# Reading an antibody interface with a Clostridium copper chaperone

The target is a copper chaperone from Clostridium, or possibly one domain of it. The site spans an exposed strand, the turn that follows it and the face of a neighbouring helix.

Target sequence: MRSVIKVLELKNASDVVTIKKAISNKTGVLAIQINIEKREINVVYDDYLLTINDMVDCIEDLGYSIL

Starting antibody Fv: VH: EVQLVESGGGLVQPGGSLRLSCAASGFTFSDYYMNWVRQAPGKGLEWVGEIKSKDHDYTTHYAESVKGRFTISRDDSKNSLYLQMNSLKTEDTAVYYCARFTPTIFLGMPDPDETDPWGQGTTVTVSS VL: DIVMTQTPLSLSVTPGQPASISCKSSQSLSLDENSAFLNWVLQKPGQSPQRLIYELSKRDSGVPDRFSGSGSGTDFTLKISRVEAEDVGVYYCMQSVDLYTFGQGTKLEIK

Predicted structure:
Amino acid sequence: MRSVIKVLELKNASDVVTIKKAISNKTGVLAIQINIEKREINVVYDDYLLTINDMVDCIEDLGYSIL
Amino acid sequence: EVQLVESGGGLVQPGGSLRLSCAASGFTFSDYYMNWVRQAPGKGLEWVGEIKSKDHDYTTHYAESVKGRFTISRDDSKNSLYLQMNSLKTEDTAVYYCARFTPTIFLGMPDPDETDPWGQGTTVTVSS
Amino acid sequence: DIVMTQTPLSLSVTPGQPASISCKSSQSLSLDENSAFLNWVLQKPGQSPQRLIYELSKRDSGVPDRFSGSGSGTDFTLKISRVEAEDVGVYYCMQSVDLYTFGQGTKLEIK
């Protein structure tokens, strides 16, 4: 499963490291791509193990706003 | 095909001013940050500055060596990047490149076919 | 500012032999244990620079697999397993953690 999550406060390398660490530690995440310029997080995951909402909630709990 | 083409280089005296242009084509220019990089004769690459996209309020950043003298701007309607250089010094003599640097992070998936294009460069000579 | 230091500054290699270029940063460039905000750029004679490797070890489109990037933290290496005549030019490492900074460059020549 591939999904794109848009994040308003995705500004710099620190945001990339923070979000990548949080998402990549979830069981079922297979791949992640982060584009700062487009404020996009592209995630490949096993949808038997987690949902897009699980990842959105994780990102929001870090203090980021989803677009 | 993605292209960046610089123009406006030339000979100028110390203390003078010069404006460089970079024409972009083959991509959605307004989505991307843009950069200027320079190379003095026989020397290495030196990052000059960046201008962010509209979504990032066109914010600019500069290398310390040019801060206060150089101004980067863009016109998304014309797919154009500009470098205004004031109070020029002999050490500003260089080939000036415009470049698109894409800070995309790919972890565990096949990479998209995307590059960081550079222009051909335009030469600025600051000499008495 | 993040300082990027390359060694050697010049390298002369017999065709078919390996080459290795070191780059050290004044601060960590780590993204995770296997990735970093470290890029390699090649400038061939008379040409504009071009990206060779990004994200530590990922080759740009069209870059032969004889080029490999590795390293972690502050220490990075570009290797060419078998140098060919077309590989001549100046190689730069570039950090992308906080804006951009280039190393001094390493000139690769064929002897």

Antibody residues carry the prefix H: for the heavy chain or L: for the light chain, and unprefixed residues belong to the target. Numbering runs sequentially along each chain and follows no antibody scheme. All structures and binding effects here are computed, not measured, and may be mistaken.

In the starting model, CDR-H3 pairs backbone to backbone with Ile32 and Ile34. CDR-H1 and CDR-H2 meet the turn from Ile36 to Arg39, while CDR-L1 covers Ala13, Val17 and Lys20 on the helix. Each mutant is compared with the parent, meaning the best design so far.

## 1. H:His56 and L:Phe37

H:His56 hydrogen-bonds to Arg39 and the Ile36 backbone, while L:Phe37 rests on Ala13 and Val17. What follows from changing H:histidine 56 to tyrosine and L:phenylalanine 37 to tryptophan?

Prediction: The modelled interface deteriorates, and the parent stays. No reliable pose emerges. Either larger ring may fit poorly, but their effects cannot be separated.

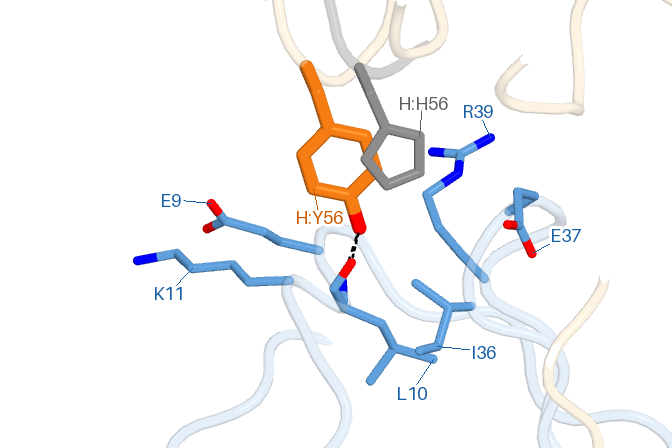
H:histidine 56 to tyrosine, with the old side chain gray, the new one orange and target residues including Ile36, Glu37 and Arg39 blue. Only one of the repeated predictions is pictured each time, with dashes for its possible hydrogen bonds; the description keeps to bonds found in a majority of the models.

## 2. L:Leu31

L:Leu31 in CDR-L1 lies against Val17. Does changing L:leucine 31 to isoleucine matter?

Prediction: The change is predicted to be tolerated without benefit, so the parent is kept. The new contacts are uncertain, though a similarly sized hydrophobic residue may serve equally well.

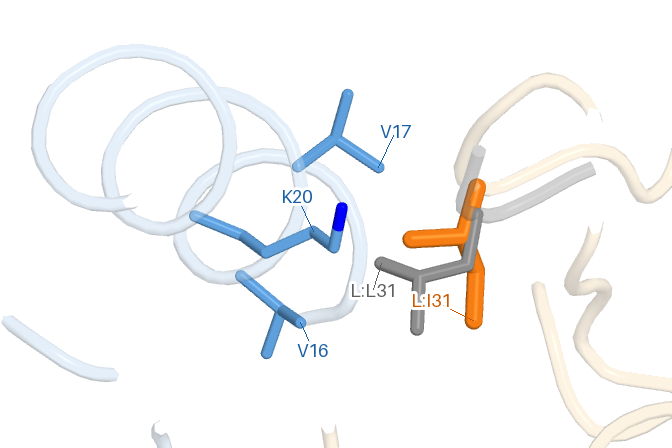
L:leucine 31 to isoleucine beside Val16, Val17 and Lys20.

## 3. H:Asp55 and H:Gly108

The backbone of H:Asp55 in CDR-H2 hydrogen-bonds to Arg39, and H:Gly108 in CDR-H3 grazes Ala31. What happens on changing H:aspartate 55 to asparagine and H:glycine 108 to arginine?

Prediction: This mutant is predicted to bind worse and is set aside. Without a dependable pose, the cause could be lost charge near Arg39, added bulk near Ala31, or both.

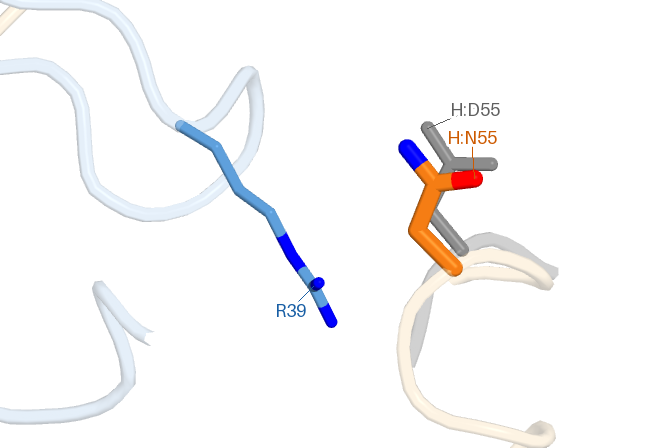
H:aspartate 55 to asparagine near Arg39, with the mutant laid onto the parent's pose.

## 4. L:Ser30

L:Ser30 in CDR-L1 only brushes Val17. What does removing its hydroxyl, by changing L:serine 30 to alanine, do?

Prediction: The modelled interface improves, and this mutant becomes the parent. Alanine is just as peripheral, but H:Thr102 gains a hydrogen bond to Glu37 elsewhere. Local contacts do not explain the gain, which may be indirect.

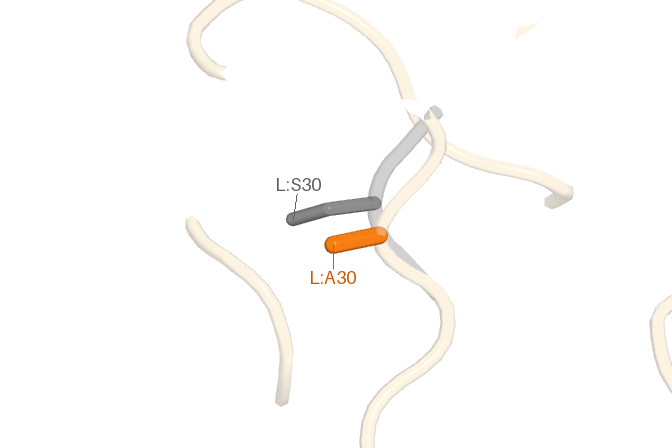
L:serine 30 to alanine, with no target residue close enough to be drawn.

## 5. H:Thr102

H:Thr102 in CDR-H3 now hydrogen-bonds to Glu37. How does the nearly shape-preserving change of H:threonine 102 to valine fare?

Prediction: It is predicted to impair binding, so threonine stays. The pose is unresolved, but replacing a hydroxyl with a methyl plausibly suits the surroundings of a carboxylate less well.

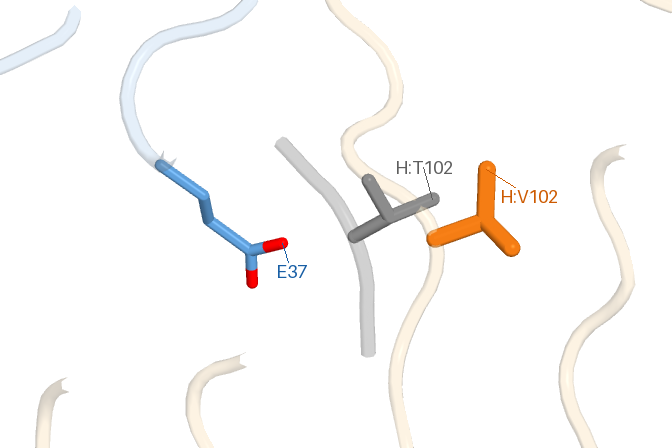
H:threonine 102 to valine beside Glu37.

## 6. H:Ser53 and H:Phe101

H:Ser53 in CDR-H2 and H:Phe101 in CDR-H3 both just reach Glu37. What is the effect of changing H:serine 53 to aspartate and H:phenylalanine 101 to aspartate?

Prediction: The pair is predicted to be severely damaging and is dropped. No trustworthy pose is available. The new negative charges may repel Glu37, and losing the ring may also unsettle CDR-H3.

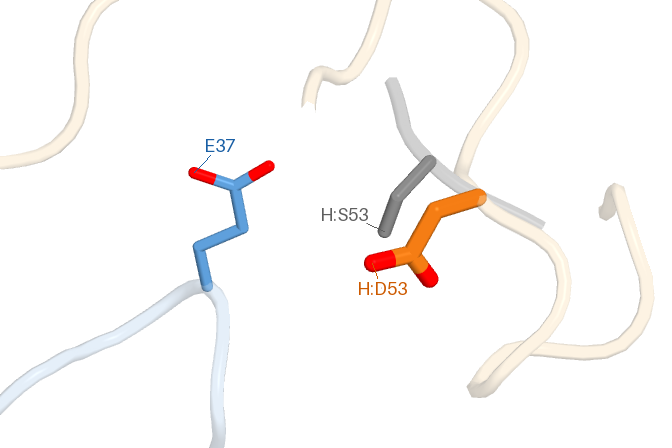
H:serine 53 to aspartate beside Glu37.

## 7. H:Ser53 and H:Ile105

H:Ser53 skims Glu37, while H:Ile105 in CDR-H3 contacts Val16 and pairs with the Ile34 backbone. What about changing H:serine 53 to asparagine and H:isoleucine 105 to valine?

Prediction: The mutant is predicted to bind far better, and both changes enter the parent. H:Asn53 hydrogen-bonds to the Glu37 backbone, H:Val105 keeps the earlier contacts, and H:Asp55 gains a salt bridge with Arg39. A neutral amide that reaches the turn is an appealing explanation, although the valine may contribute too.

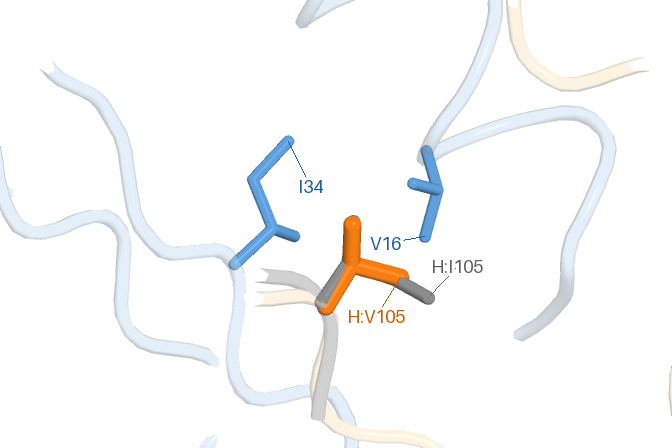
H:isoleucine 105 to valine with Val16 and Ile34.

## 8. H:Tyr32 and H:Leu107

H:Tyr32 in CDR-H1 makes marginal contact with Glu37. H:Leu107 in CDR-H3 sits against Lys20 and Ile32, pairing with the latter's backbone. What comes of changing H:tyrosine 32 to histidine and H:leucine 107 to phenylalanine?

Prediction: Together they are predicted to be advantageous, and both are carried forward. H:His32 presses against Glu37 and hydrogen-bonds to it, while H:Thr102 loses its own bond there. H:Phe107 retains the leucine's contacts, and H:Val105 now packs against Ile34. The gain may reflect a better partner for Glu37, snugger packing along the strand, or both.

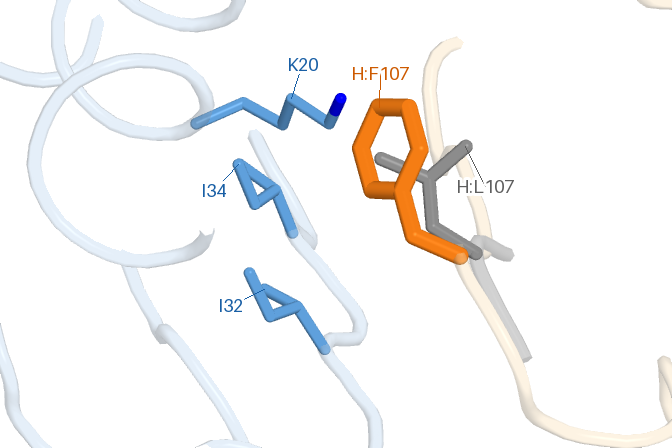
H:leucine 107 to phenylalanine among Lys20, Ile32 and Ile34.

## 9. H:Asp31 and H:Tyr33

In CDR-H1, H:Asp31 leans on Lys38, and H:Tyr33 holds Glu37 through packing and a hydrogen bond from its own backbone. How does binding respond to changing H:aspartate 31 to asparagine and H:tyrosine 33 to tryptophan?

Prediction: Modelled binding is about the same, and the parent stands. H:Trp33 keeps the Glu37 contacts and reaches Ile36, while H:Asn31 only grazes Glu37 and Lys38. A gain and a loss may cancel.

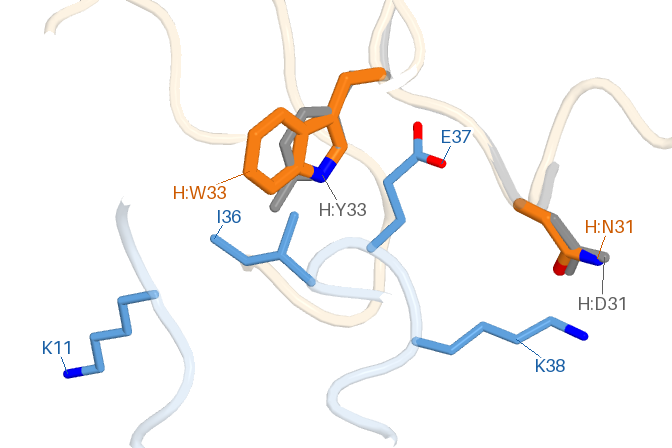
H:tyrosine 33 to tryptophan and H:aspartate 31 to asparagine with Lys11, Ile36, Glu37 and Lys38.

## 10. H:Lys52

H:Lys52 in CDR-H2 scarcely meets Lys11. Does changing H:lysine 52 to arginine make a difference?

Prediction: The change is predicted to be neutral and is not kept. Arginine hydrogen-bonds to the Lys11 backbone, and H:His56 also contacts Lys11. Such contacts may only repay the cost of displacing water and ordering a long side chain.

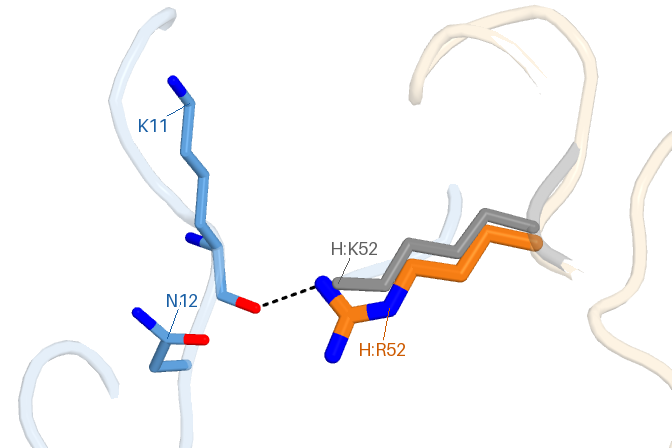
H:lysine 52 to arginine near Lys11 and Asn12.

## 11. H:Asp55 and L:Asp32

H:Asp55 forms a salt bridge with Arg39, as L:Asp32 in CDR-L1 does with Lys20. What results from changing H:aspartate 55 to asparagine and L:aspartate 32 to serine?

Prediction: The modelled interface deteriorates, so both aspartates stay. H:Asn55 still lies against Arg39 and hydrogen-bonds to the backbones of Glu37 and Lys38, but L:Ser32 hardly reaches Lys20, and H:His32 loses its bond to Glu37. The missing salt bridges are the likely cost, in unknown shares.

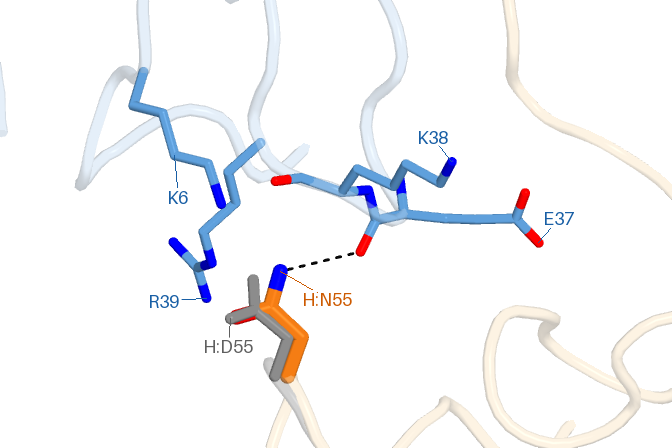
H:aspartate 55 to asparagine with Lys6, Glu37, Lys38 and Arg39.

## 12. H:Phe101 and H:Gly108

H:Phe101 lightly touches Glu37, and H:Gly108 skirts Leu30 and Ala31. Where does changing H:phenylalanine 101 to arginine and H:glycine 108 to leucine lead?

Prediction: This mutant is predicted to bind much worse and is discarded. H:Arg101 gains no salt bridge with Glu37. H:Leu108 settles on Ala31 and H:Phe106 on Lys20, but H:His32 and H:Tyr33 lose their hydrogen bonds to Glu37, and H:Pro103 loses its packing against Ile36. Either change may shift CDR-H3 and loosen the hold on the turn.

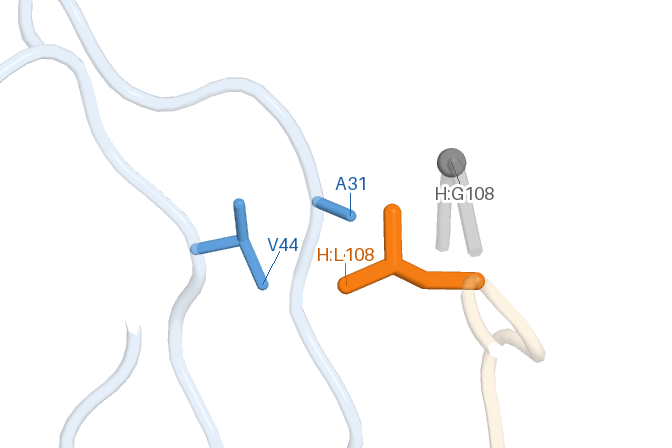
H:glycine 108 to leucine near Ala31 and Val44, with the parent laid onto the mutant's pose.

## 13. H:Pro103 and H:Thr104

In CDR-H3, H:Pro103 rests on Ile36 and Glu37, and H:Thr104 on Gln33 and Asn35. What if we change H:proline 103 to leucine and H:threonine 104 to serine?

Prediction: The pair is predicted to be tolerated with no net gain, and the parent remains. H:Leu103 keeps the packing, and its backbone hydrogen-bonds to Ile36 and Glu37. H:Ser104 bonds to Gln33 and the Ile34 backbone. L:Val97 reaches Ala13, while H:Val105 loses its packing against Ile34. Greater loop flexibility may offset the added bonds.

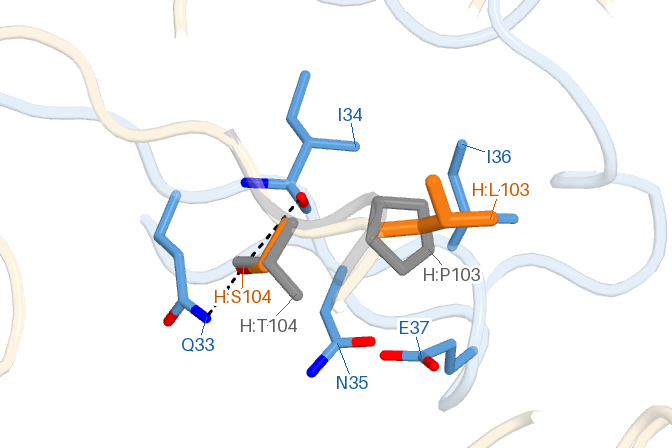
H:proline 103 to leucine and H:threonine 104 to serine along Gln33 to Glu37.

## 14. H:Met109

H:Met109 in CDR-H3 spreads across Ala31, Ile32, Gln33 and Asn42. How does changing H:methionine 109 to glutamine play out?

Prediction: Computed binding hardly moves, and methionine is retained. Glutamine keeps only the Ala31 contact, which suggests that the wider packing contributes little.

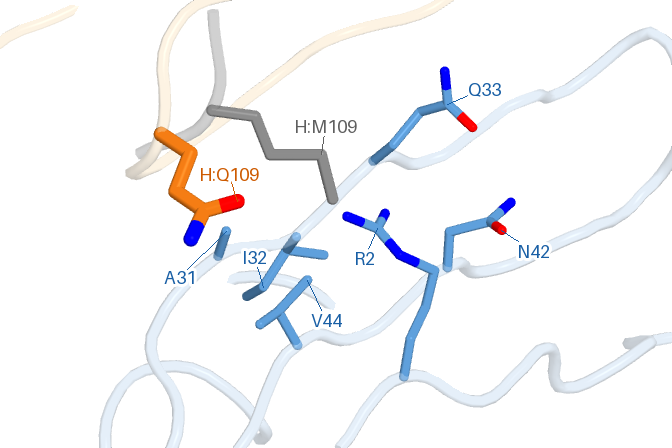
H:methionine 109 to glutamine with Ala31, Ile32, Gln33, Asn42 and their neighbours.

## 15. H:Asn53 and H:His56

H:Asn53 hydrogen-bonds to the Glu37 backbone. H:His56 lies against Glu37 and Arg39, bonding to Arg39 and the Ile36 backbone. What follows from changing H:asparagine 53 to lysine and H:histidine 56 to glutamine?

Prediction: These changes are predicted to impair binding greatly, and neither is adopted. The pose is uncertain, but more flexible side chains may fail to reproduce the hydrogen bonds around the turn, and lysine adds positive charge near Lys38 and Arg39.

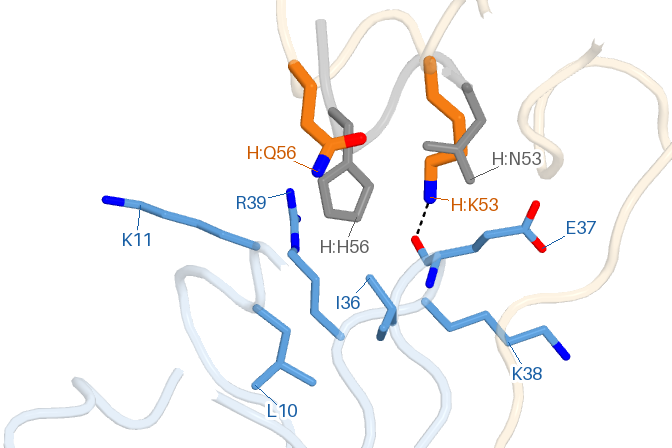
H:histidine 56 to glutamine and H:asparagine 53 to lysine with Leu10, Lys11 and Ile36 to Arg39.

## 16. H:Thr104

H:Thr104 contacts Gln33 and Asn35. What does changing H:threonine 104 to serine do alone?

Prediction: Predicted binding is essentially unchanged, and the parent stays. Serine only brushes Gln33, Ile34 and Asn35, without the hydrogen bonds it makes alongside H:Leu103. The threonine methyl therefore appears dispensable.

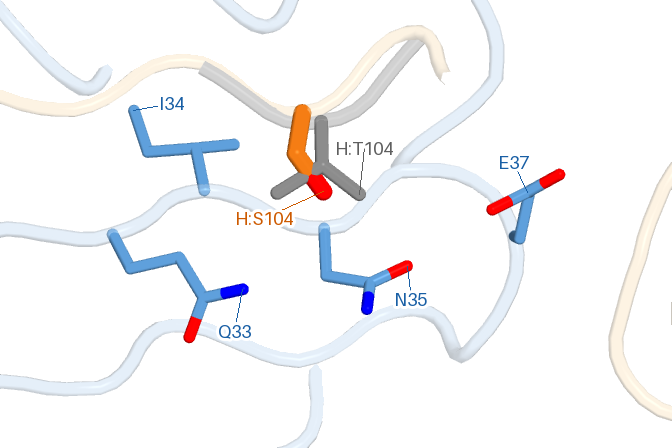
H:threonine 104 to serine with Gln33, Ile34, Asn35 and Glu37.

## The resulting design

The best design overall is mutant 8: VH: EVQLVESGGGLVQPGGSLRLSCAASGFTFSDHYMNWVRQAPGKGLEWVGEIKNKDHDYTTHYAESVKGRFTISRDDSKNSLYLQMNSLKTEDTAVYYCARFTPTVFFGMPDPDETDPWGQGTTVTVSS VL: DIVMTQTPLSLSVTPGQPASISCKSSQSLALDENSAFLNWVLQKPGQSPQRLIYELSKRDSGVPDRFSGSGSGTDFTLKISRVEAEDVGVYYCMQSVDLYTFGQGTKLEIK

It carries L:serine 30 to alanine, H:tyrosine 32 to histidine, H:serine 53 to asparagine, H:isoleucine 105 to valine and H:leucine 107 to phenylalanine. It is predicted to bind far better than the start, and its interface is modelled with confidence.

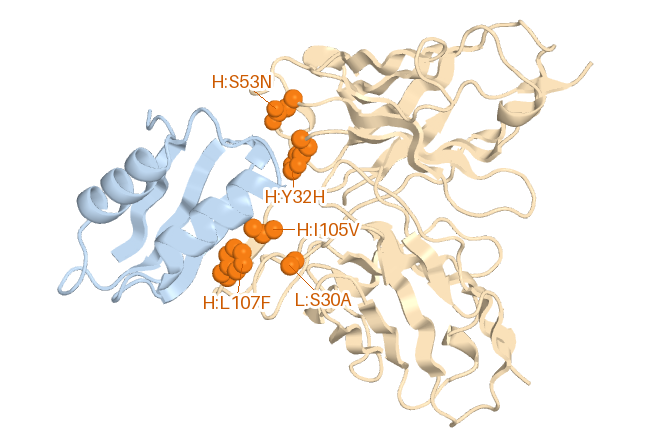
The whole final complex, with the target pale blue, the antibody pale orange and side chains that differ from the start as orange spheres.

## What this target wants

At the turn, the predictions favor polar partners: H:His32, H:Asn53 and H:His56 for hydrogen bonds, with H:Thr102 preferred over valine. They also favor acids facing the target's bases, H:Asp55 at Arg39 and L:Asp32 at Lys20.

Along the strand, they favor backbone pairing with Ile32 and Ile34 through the hydrophobic H:Phe107 and H:Val105. On the helix, L:Leu31 and L:Phe37 provide nonpolar cover, with L:Ala30 preferred over serine beside them.

The predictions disfavor mutants that put charge at H:53 or H:101, add bulk at H:108, neutralize the salt-bridging aspartates, replace H:His56 or enlarge L:Phe37. These warnings, like most of the heavy-chain gains, come from paired changes, so individual roles remain inferred. The changes tried at L:31, H:31, H:33, H:52, H:103, H:104 and H:109 make little difference, a reminder that extra contacts alone need not improve predicted binding.